Researcher: The target is a ubiquitin-like protein from Metazoa.
Target sequence: MRSRNIPTNKINLRLILVSGKTKEFLFRPSDSAGDIAQTVFEKWPEDWAEEAVAKAENLRLIYQGRFLQSNVTLRALGLPFGKTTVMHLVLRENLPEPNSQDQRQKSEGGRCSCCSASCCIL
Starting antibody Fv, heavy then light, each chain numbered sequentially: VH: EVQLVQSGAEVKKPGESLKISCKGSGYSSPFESDSWVRQMPGKGLEWMGFILPGIGIANYAPSFQGQVTISADKSISTAYLQWSSLKASDTAMYYCARRDLEETESGMSSWGQGTLVTVSS VL: DIQMTQSPSSLSASVGDRVTITCRASQSTRNNLAWYQQKPGKAPKLLIYAGDKLSSGVPSRFSGSGSGTDFTLTISSLQPEDFATYYCQQSYRMRRTFGQGTKVEIK

Here is the predicted structure of the unmutated complex.
Amino acid sequence: MRSRNIPTNKINLRLILVSGKTKEFLFRPSDSAGDIAQTVFEKWPEDWAEEAVAKAENLRLIYQGRFLQSNVTLRALGLPFGKTTVMHLVLRENLPEPNSQDQRQKSEGGRCSCCSASCCIL
Amino acid sequence: EVQLVQSGAEVKKPGESLKISCKGSGYSSPFESDSWVRQMPGKGLEWMGFILPGIGIANYAPSFQGQVTISADKSISTAYLQWSSLKASDTAMYYCARRDLEETESGMSSWGQGTLVTVSS
Amino acid sequence: DIQMTQSPSSLSASVGDRVTITCRASQSTRNNLAWYQQKPGKAPKLLIYAGDKLSSGVPSRFSGSGSGTDFTLTISSLQPEDFATYYCQQSYRMRRTFGQGTKVEIK
Repeated sequence: MRSRNIPTNKINLRLILVSGKTKEFLFRPSDSAGDIAQTVFEKWPEDWAEEAVAKAENLRLIYQGRFLQSNVTLRALGLPFGKTTVMHLVLRENLPEPNSQDQRQKSEGGRCSCCSASCCIL
Repeated sequence: EVQLVQSGAEVKKPGESLKISCKGSGYSSPFESDSWVRQMPGKGLEWMGFILPGIGIANYAPSFQGQVTISADKSISTAYLQWSSLKASDTAMYYCARRDLEETESGMSSWGQGTLVTVSS
Repeated sequence: DIQMTQSPSSLSASVGDRVTITCRASQSTRNNLAWYQQKPGKAPKLLIYAGDKLSSGVPSRFSGSGSGTDFTLTISSLQPEDFATYYCQQSYRMRRTFGQGTKVEIK
């Protein structure tokens, strides 16, 4: 039943934390990245307790290697109904601008040997 | 149905470098994580770390932090495990594993066939 | 890090026996625990995820139970193909850990 019966009028997001934990959430096409961050903050999964943040503005969404601005809607991204879309949910201070790194990743980006929350991700 | 194909067995000397690979069959959604697991001869499974290819972040178990590098190339669904300087104690079977979130939420549902690495003088 | 301890480390059983294997975590994992089966010379195979959910294609004689720190894998009626080594793994913490394994041998 999990990801099999996705409503045809909703967008299913699978959010992935830096720890690799995941959770699926349903959203409307009119929901913005900011709305999504707020909803996830308010409905923070119990499994994610060790990774909780103090406020919703500390959460950022990454899609296709780019940070989403808070006002970008899922409709503007053209996401499919009835299918699962994967995004990463990260804390604001964790880490660097994915846009510049995504454009440069052809050259083997992401070589940081220490990948704790206090290390670079290049 | 994700298939993971690992690079072939390696016989190396201490001090040599090595990069082994784990390729998923074709483009498939999603290549969202890849874990590496060591099994020393006659021993149990040891989780080494994983990478999240979508953001390029790798996480390591303490005993492997600084000892290996995990990386990925999203364009070819391939993850890598590399050593800059092998030791005899690195002799082991190395598995890659991925979860298929369409089939399971948290378990590693797909496994490569393993790469045997032998390091001896 | 969360340490995972399996019991027993090995056992002998006959076809048809009910087999239980336990896994104890040093700290709560909630339900973020998986069970794997490994036969000699083969890669591990996922049996149970999320503590009690059966992976696709796994026979219903396998079941998982427990939460938090104490988990059990049960094989209700052991079959010849079930002689293998079994591992639990927690994924609640970023740094996953396996149990040391339980070898199930034919009596």
Every structure and every effect on binding discussed here comes from computation; none has been measured.

Researcher: The first variant puts asparagine in place of heavy Gly56, in CDR-H2, and tyrosine in place of light Asn32, in CDR-L1. What happens?

Modeller: The modelled interface improves greatly, so both changes are carried forward. Light Asn32 only grazes the target's Asp47, whereas Tyr32 lies against target Lys21 and Asp47 and hydrogen-bonds to Asp47. Heavy residue 56 has no steady contact before or after. The pose shifts, and light Tyr92 lets go of Asp47. Tyrosine's larger, aromatic yet polar side chain probably suits this charged spot, but the two changes come together, so the credit stays shared.

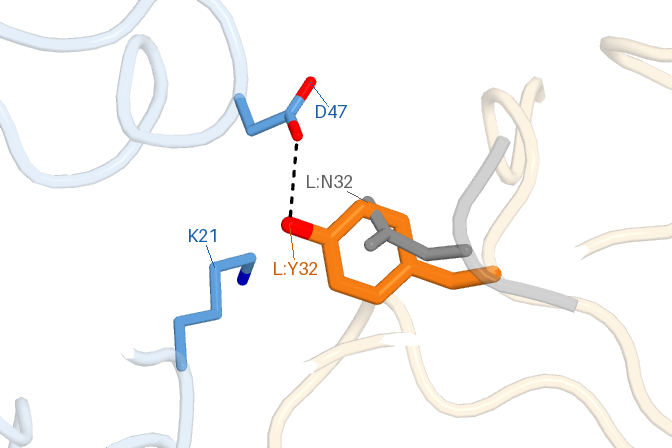
Close-up of tyrosine in place of light Asn32, with the old side chain in gray, the new one in orange and target Lys21 and Asp47 in blue. Throughout, dashed lines are the polar contacts of just the one model drawn; the text follows the consensus of the predictions, so the two can differ.

Researcher: On that running best, try serine in place of light Arg30, in CDR-L1, with threonine in place of light Met94, in CDR-L3.

Modeller: This time the modelled interface deteriorates, and the running best stands. Arg30 forms salt bridges with target Glu46 and Asp47; Ser30 keeps only a slight touch on Asp47. Met94 covers target Val18 and Ser19, while Thr94 reaches Ser19 alone. Light Arg93 gains contact with Glu50 as the pose shifts. A likely reason is that serine has no charge to offer two acidic residues, though the loss at 94 may contribute.

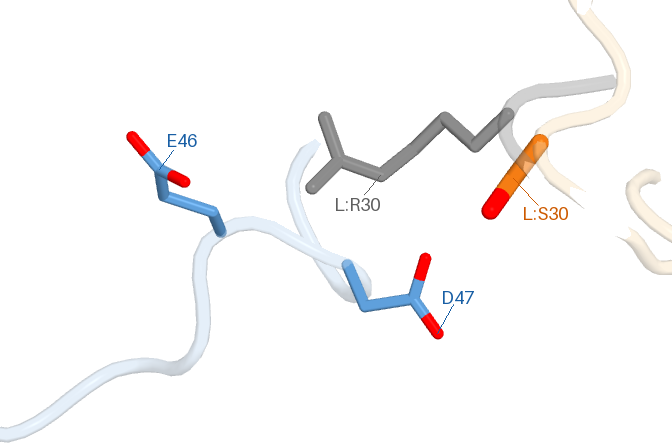
Close-up of serine in place of light Arg30, near target Glu46 and Asp47.

Researcher: Next, two heavy-chain changes: tyrosine in place of Phe31, in CDR-H1, and methionine in place of Leu52, in CDR-H2. Does either loop gain?

Modeller: The modelled interface deteriorates, even though contacts are gained. Phe31 has no steady partner in the running best; Tyr31 touches target Arg14, Ile16 and Val86 and hydrogen-bonds to Arg14. Met52 holds on to Val18, just as Leu52 does. The pose moves, heavy Pro30 gains a backbone hydrogen bond to His88, and heavy Glu32 leaves Ile16. These contacts do not explain the result. Neither change is kept.

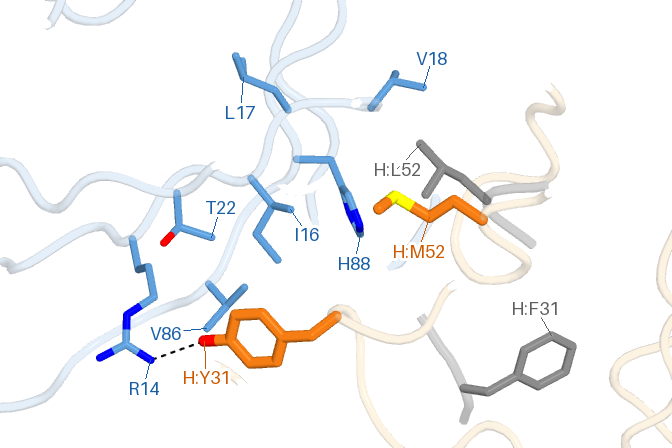
Close-up of methionine in place of heavy Leu52 and tyrosine in place of heavy Phe31, with the old binder laid onto the new pose, near target Arg14, Ile16, Val18, Val86 and His88.

Researcher: What about glutamine at two heavy positions, in place of Ile55 in CDR-H2 and in place of Glu102 in CDR-H3?

Modeller: Here the modelled interface deteriorates severely, and the running best is unchanged. Ile55 rests on target Ile62 and His88, while Glu102 makes only passing contact with Ser3, Arg14 and Glu24. The variant's placement is too uncertain for its new contacts to be read. Polar glutamine is probably a poor match for Ile62, but the pair cannot be separated.

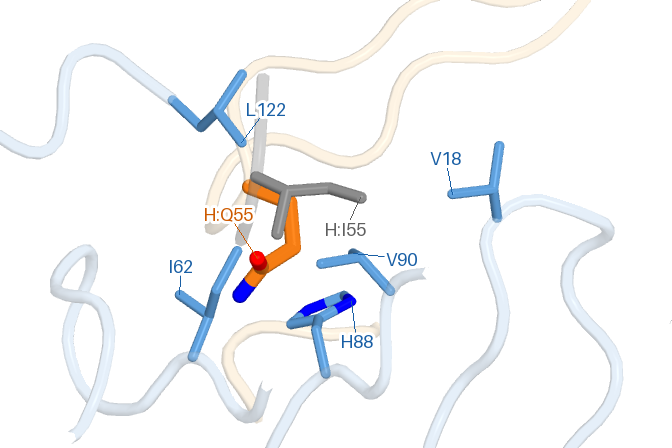
Close-up of glutamine in place of heavy Ile55, with the variant laid onto the earlier design's pose, near target Val18, Ile62, His88, Val90 and Leu122.

Researcher: Now isoleucine in place of heavy Asn56, in CDR-H2, together with serine in place of heavy Glu103, in CDR-H3.

Modeller: Again the modelled interface deteriorates by a large margin, and neither change is adopted. Residue 56 has no steady target contact as asparagine or as isoleucine. Glu103 forms a salt bridge with target Arg2, and Ser103 finds no steady partner in the shifted pose. Losing that pairing of opposite charges may matter, although a silent position 56 does not prove that isoleucine is harmless there.

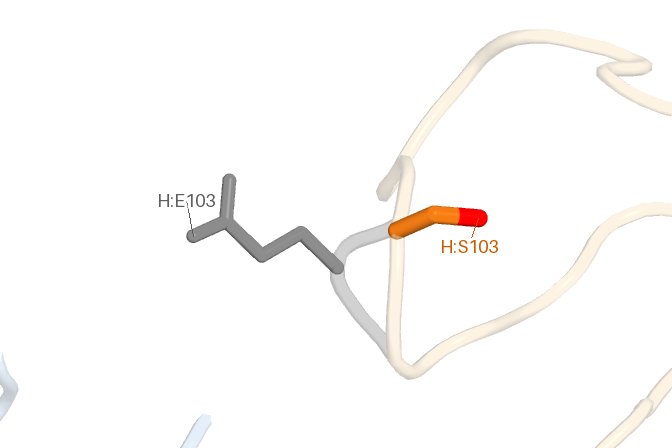
Close-up of serine in place of heavy Glu103, with the old binder laid onto the new pose and no target residue close enough to be drawn.

Researcher: Consider arginine in place of heavy Glu105, in CDR-H3, and isoleucine in place of light Arg93, in CDR-L3.

Modeller: Together they make the modelled interface deteriorate, so the running best remains. At heavy 105 the exchange looks favorable: Glu105 sits near target Asp47, which has the same charge, and Arg105 forms a salt bridge with it. At light 93, however, arginine's salt bridge with target Glu50 gives way to a faint touch from isoleucine. Heavy Phe31 gains Val86 and heavy Leu101 gains Ile16, while heavy Glu32 loses Ile16. Perhaps the uncharged side chain beside Glu50 costs more than the rest returns.

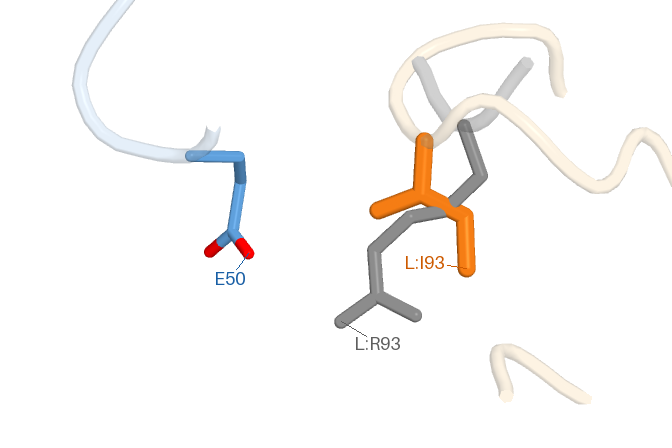
Close-up of isoleucine in place of light Arg93, near target Glu50.

Researcher: Staying on the light chain, how does the running best respond to glycine in place of Tyr32, in CDR-L1, and tyrosine in place of Arg93, in CDR-L3?

Modeller: It responds badly: the modelled interface deteriorates, and both changes are dropped. Tyr32's contacts with target Lys21 and Asp47 vanish, because Gly32 has no steady contact. Tyr93 still touches Glu50 but has no salt bridge to it. Light Arg30 also loses its salt bridges with Glu46 and Asp47 as the pose shifts. Glycine has no side chain to fill the space, which probably hurts, but the change at 93 is a second suspect.

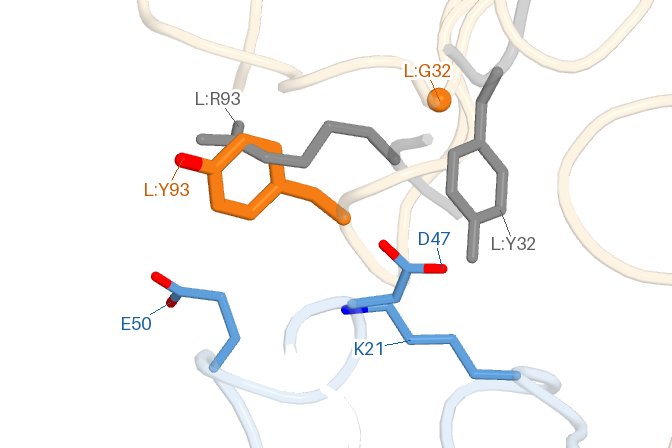
Close-up of glycine in place of light Tyr32 and tyrosine in place of light Arg93, near target Lys21, Asp47 and Glu50.

Researcher: Then phenylalanine twice: in place of heavy Leu52, in CDR-H2, and in place of light Arg30, in CDR-L1.

Modeller: The modelled interface deteriorates, leaving the running best as it is. Phe52 keeps Leu52's contact with target Val18 and adds His88. Phe30 still lies against Asp47, but arginine's salt bridges with Glu46 and Asp47 are gone. Elsewhere, heavy Phe31 gains His88, heavy Leu101 gains Ile16, and heavy Glu32 loses Ile16. The missing positive charge at light 30 is a plausible cause, with heavy 52 not cleared.

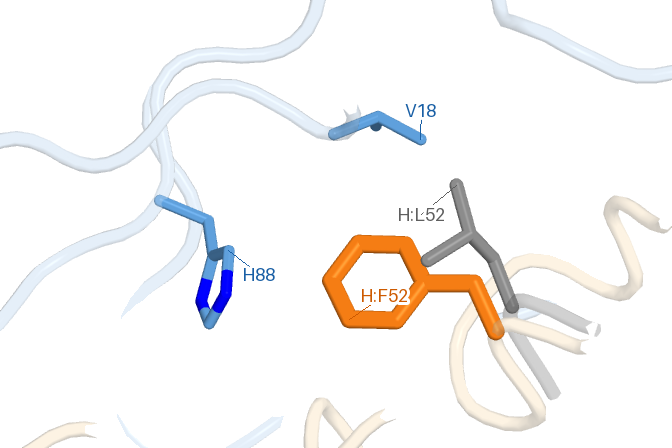
Close-up of phenylalanine in place of heavy Leu52, with the old binder laid onto the new pose, near target Val18 and His88.

Researcher: Back to the heavy chain: glutamine in place of Ser33, in CDR-H1, with leucine in place of Glu102, in CDR-H3.

Modeller: The modelled interface improves, and both changes join the running best. Ser33 has no steady contact, while Gln33's side chain hydrogen-bonds to the backbone of target Val18. Glu102 only skims the target; Leu102 rests on Val86 and makes a hydrogen bond to Arg14 from its own backbone. Heavy Phe31 now contacts Ile16, Val86 and His88. In exchange, heavy Glu32 loses Ile16, heavy Arg99 loses its hydrogen bond to Gly20, and light Arg30 loses its salt bridge with Glu46. Nonpolar leucine plausibly suits Val86, though the gain belongs to the pair.

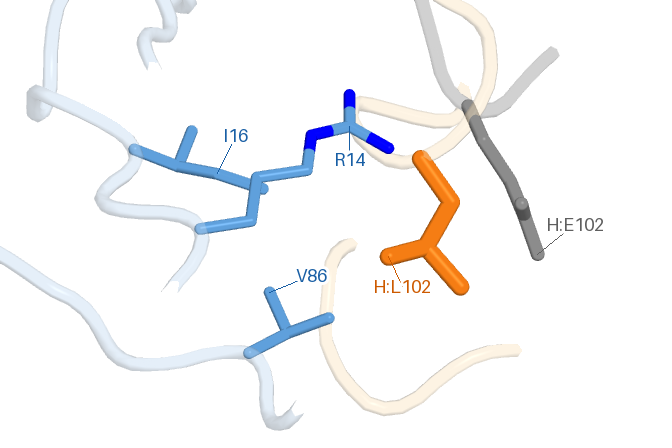
Close-up of leucine in place of heavy Glu102, with the old binder laid onto the new pose, near target Arg14, Ile16 and Val86.

Researcher: With those included, test tryptophan in place of heavy Phe31, in CDR-H1, and lysine in place of heavy Leu101, in CDR-H3.

Modeller: The modelled interface deteriorates sharply, and the running best stays. Trp31 keeps target Ile16 and Val86 but loses Met87 and His88. Leu101 touches Ile16 and Gly20 and has a backbone hydrogen bond to Arg14; Lys101 has no steady contact. Nearby, heavy Leu102 trades its backbone hydrogen bond and Val86 for contact with Arg14, and heavy Thr104 loses its hydrogen bond to Arg14. A positive lysine is probably unwelcome near positive Arg14, but tryptophan may share the blame.

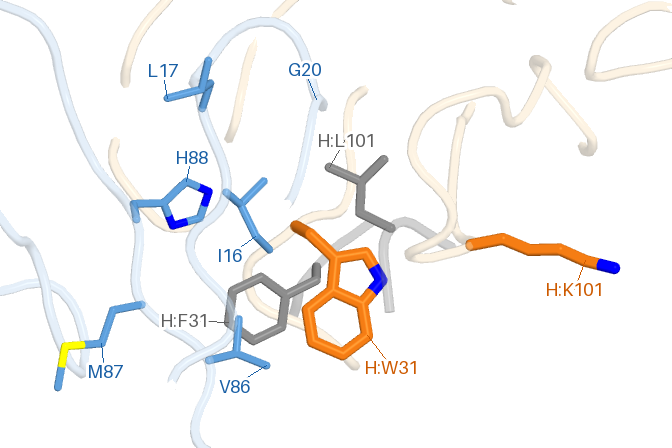
Close-up of tryptophan in place of heavy Phe31 and lysine in place of heavy Leu101, near target Ile16, Gly20, Val86, Met87 and His88.

Researcher: Can tyrosine in place of heavy Leu52, in CDR-H2, work alongside aspartate in place of heavy Thr104, in CDR-H3?

Modeller: Not in this prediction: the modelled interface deteriorates strongly, and neither change is retained. Tyr52 keeps Val18, adds His88, and hydrogen-bonds to the backbone of Val18, but heavy Gln33 loses its own hydrogen bond there. Asp104 has no steady contact, whereas Thr104 hydrogen-bonds to target Arg14. Light Arg93 gains contact with Glu50. Such a mixed exchange does not account for so large a fall.

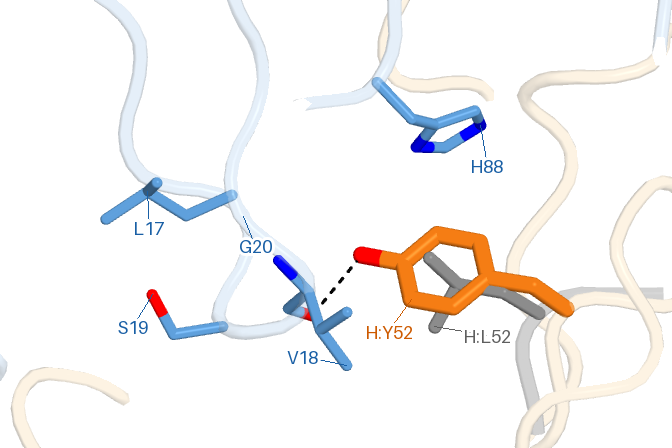
Close-up of tyrosine in place of heavy Leu52, near target Val18, Ser19 and His88.

Researcher: Take tyrosine in place of heavy Phe31, in CDR-H1, again, now with alanine in place of light Met94, in CDR-L3.

Modeller: The modelled interface deteriorates, so phenylalanine and methionine remain. Phe31 touches target Ile16, Val86, Met87 and His88. Tyr31 keeps Val86 and His88 and adds a side-chain hydrogen bond to the backbone of Val86. Ala94 keeps Ser19 but loses Val18. Alanine's small side chain probably covers too little here, though the change at 31 may also count.

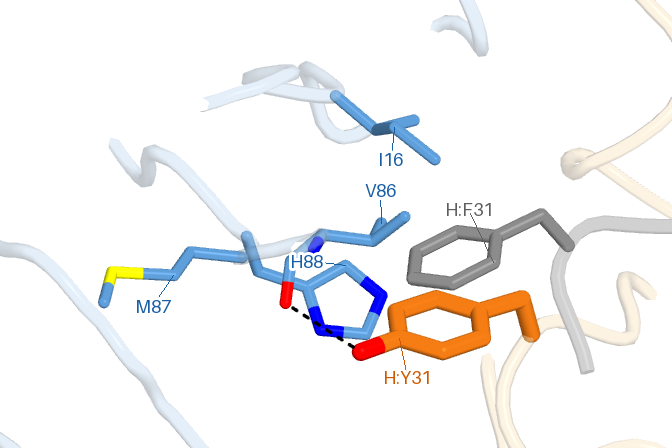
Close-up of tyrosine in place of heavy Phe31, near target Ile16, Val86, Met87 and His88.

Researcher: And tryptophan in place of heavy Phe50, in CDR-H2, with glutamate in place of heavy Leu102, in CDR-H3?

Modeller: That variant makes the modelled interface deteriorate heavily; the running best is untouched. Trp50 holds target Val18 as Phe50 does. Glu102 merely brushes Arg14, losing Leu102's contact with Val86 and its backbone hydrogen bond. Heavy Leu101 loses its backbone hydrogen bond to Arg14 too, while heavy Leu52 gains His88. A charged side chain is likely a poor replacement for leucine beside Val86, but tryptophan is not exonerated.

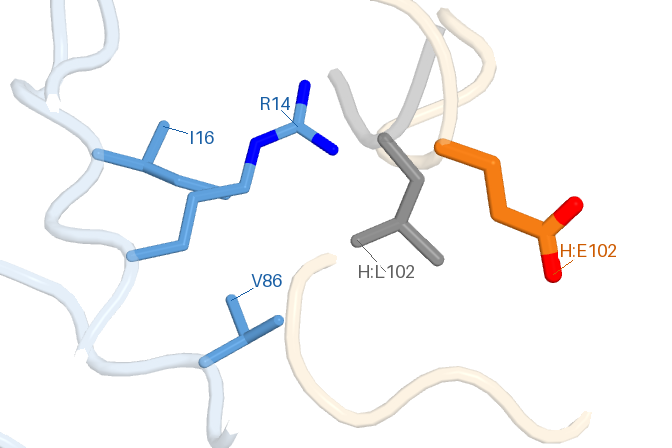
Close-up of glutamate in place of heavy Leu102, near target Arg14, Ile16 and Val86.

Researcher: Suppose tyrosine replaces heavy Phe31, in CDR-H1, while isoleucine goes in place of heavy Leu101, in CDR-H3.

Modeller: The modelled interface deteriorates, and the running best holds. Tyr31 keeps Ile16, Val86 and His88, loses Met87, and hydrogen-bonds to the backbone of Val86. Ile101 still touches Ile16 and Gly20, but the backbone hydrogen bonds from heavy 101 and 102 to target Arg14 disappear, as does Thr104's. Leu102 gains contact with Arg14 instead. Fewer polar links to Arg14 may explain the decline, without showing which change is responsible.

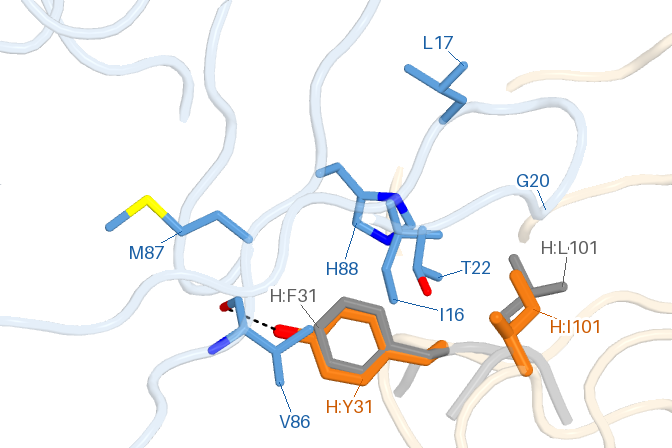
Close-up of tyrosine in place of heavy Phe31 and isoleucine in place of heavy Leu101, near target Ile16, Gly20, Val86, Met87 and His88.

Researcher: Two acidic changes in CDR-H3 now: glutamate in place of heavy Leu102 and aspartate in place of heavy Thr104.

Modeller: The modelled interface deteriorates markedly, and both are rejected. Glu102 keeps the backbone hydrogen bond to Arg14 but swaps Val86 for Met1. Asp104 touches Thr22 instead of hydrogen-bonding to Arg14. In the shifted pose, heavy Glu32 gains a salt bridge with Arg14 and contact with Ile16, and heavy Asn59 hydrogen-bonds to the backbone of Val18, but heavy Phe31 loses Ile16, Val86 and His88. The lost nonpolar contact probably outweighs the new polar links.

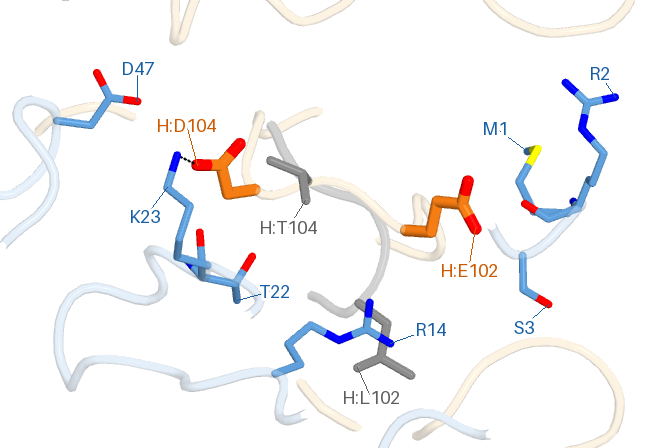
Close-up of glutamate in place of heavy Leu102 and aspartate in place of heavy Thr104, with the old binder laid onto the new pose, near target Met1, Arg14 and Thr22.

Researcher: How about tyrosine in place of heavy Phe31, in CDR-H1, with aspartate in place of heavy Thr104, in CDR-H3?

Modeller: The modelled interface is essentially unchanged, so the running best is kept. Tyr31 retains Ile16, Val86 and His88, gives up Met87, and hydrogen-bonds to the backbone of Val86. Asp104 has no steady contact, so Thr104's hydrogen bond to Arg14 is lost. One gain may offset the other loss, and the pair appears tolerated.

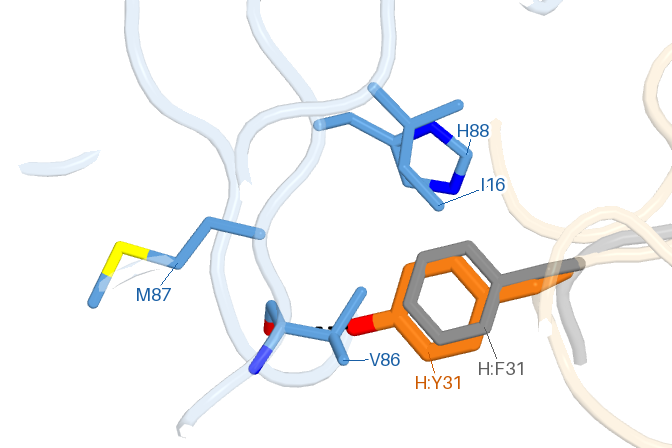
Close-up of tyrosine in place of heavy Phe31, near target Ile16, Val86, Met87 and His88.

Researcher: Which design stands at the end?

Modeller: The one carrying heavy Gln33, Asn56 and Leu102 with light Tyr32. Its modelled interface is greatly improved over the start.
Final design, heavy then light: VH: EVQLVQSGAEVKKPGESLKISCKGSGYSSPFEQDSWVRQMPGKGLEWMGFILPGINIANYAPSFQGQVTISADKSISTAYLQWSSLKASDTAMYYCARRDLLETESGMSSWGQGTLVTVSS VL: DIQMTQSPSSLSASVGDRVTITCRASQSTRNYLAWYQQKPGKAPKLLIYAGDKLSSGVPSRFSGSGSGTDFTLTISSLQPEDFATYYCQQSYRMRRTFGQGTKVEIK

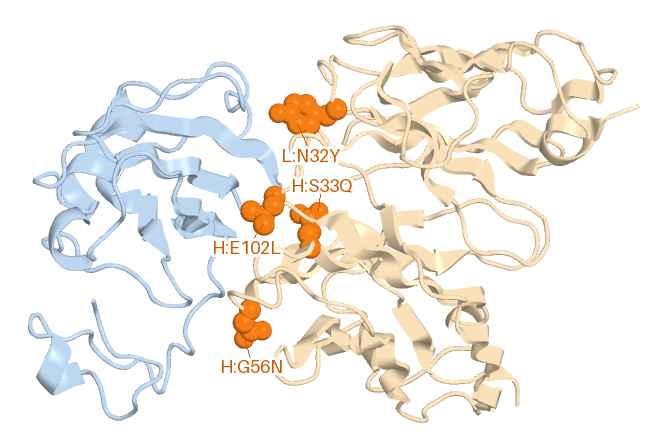
The whole final complex, with the target in pale blue, the binder in pale orange and the side chains that differ from the start as orange spheres.

Researcher: What does this target want from a binder?

Modeller: The predictions favor a nonpolar heavy-chain surface and a light chain that answers charge. Heavy Phe31, Phe50, Leu52, Ile55, Ile57, Leu101 and Leu102 cover a patch including target Ile16, Val18, Ile62, Val86 and His88. Gln33 adds a hydrogen bond to Val18's backbone. At 31, tyrosine never beats phenylalanine, yet is tolerated once. At 52, methionine, phenylalanine and tyrosine all appear in declining variants, so leucine is the safer choice. Polar or charged side chains at 55, 101 and 102 are best avoided, though each was tested with a partner.

On the light chain, Arg30 and Arg93 suit acidic Asp47 and Glu50, and every uncharged replacement sits in a variant that deteriorates. Tyr32 bridges Lys21 and Asp47, Tyr92 touches Lys21 and Glu50, and Arg96 hydrogen-bonds to Ser19's backbone. Position 94 favors methionine over smaller threonine or alanine. Heavy Glu103 also seems worth keeping, with less certainty. Because all these changes come in pairs, each preference is a lead to test singly.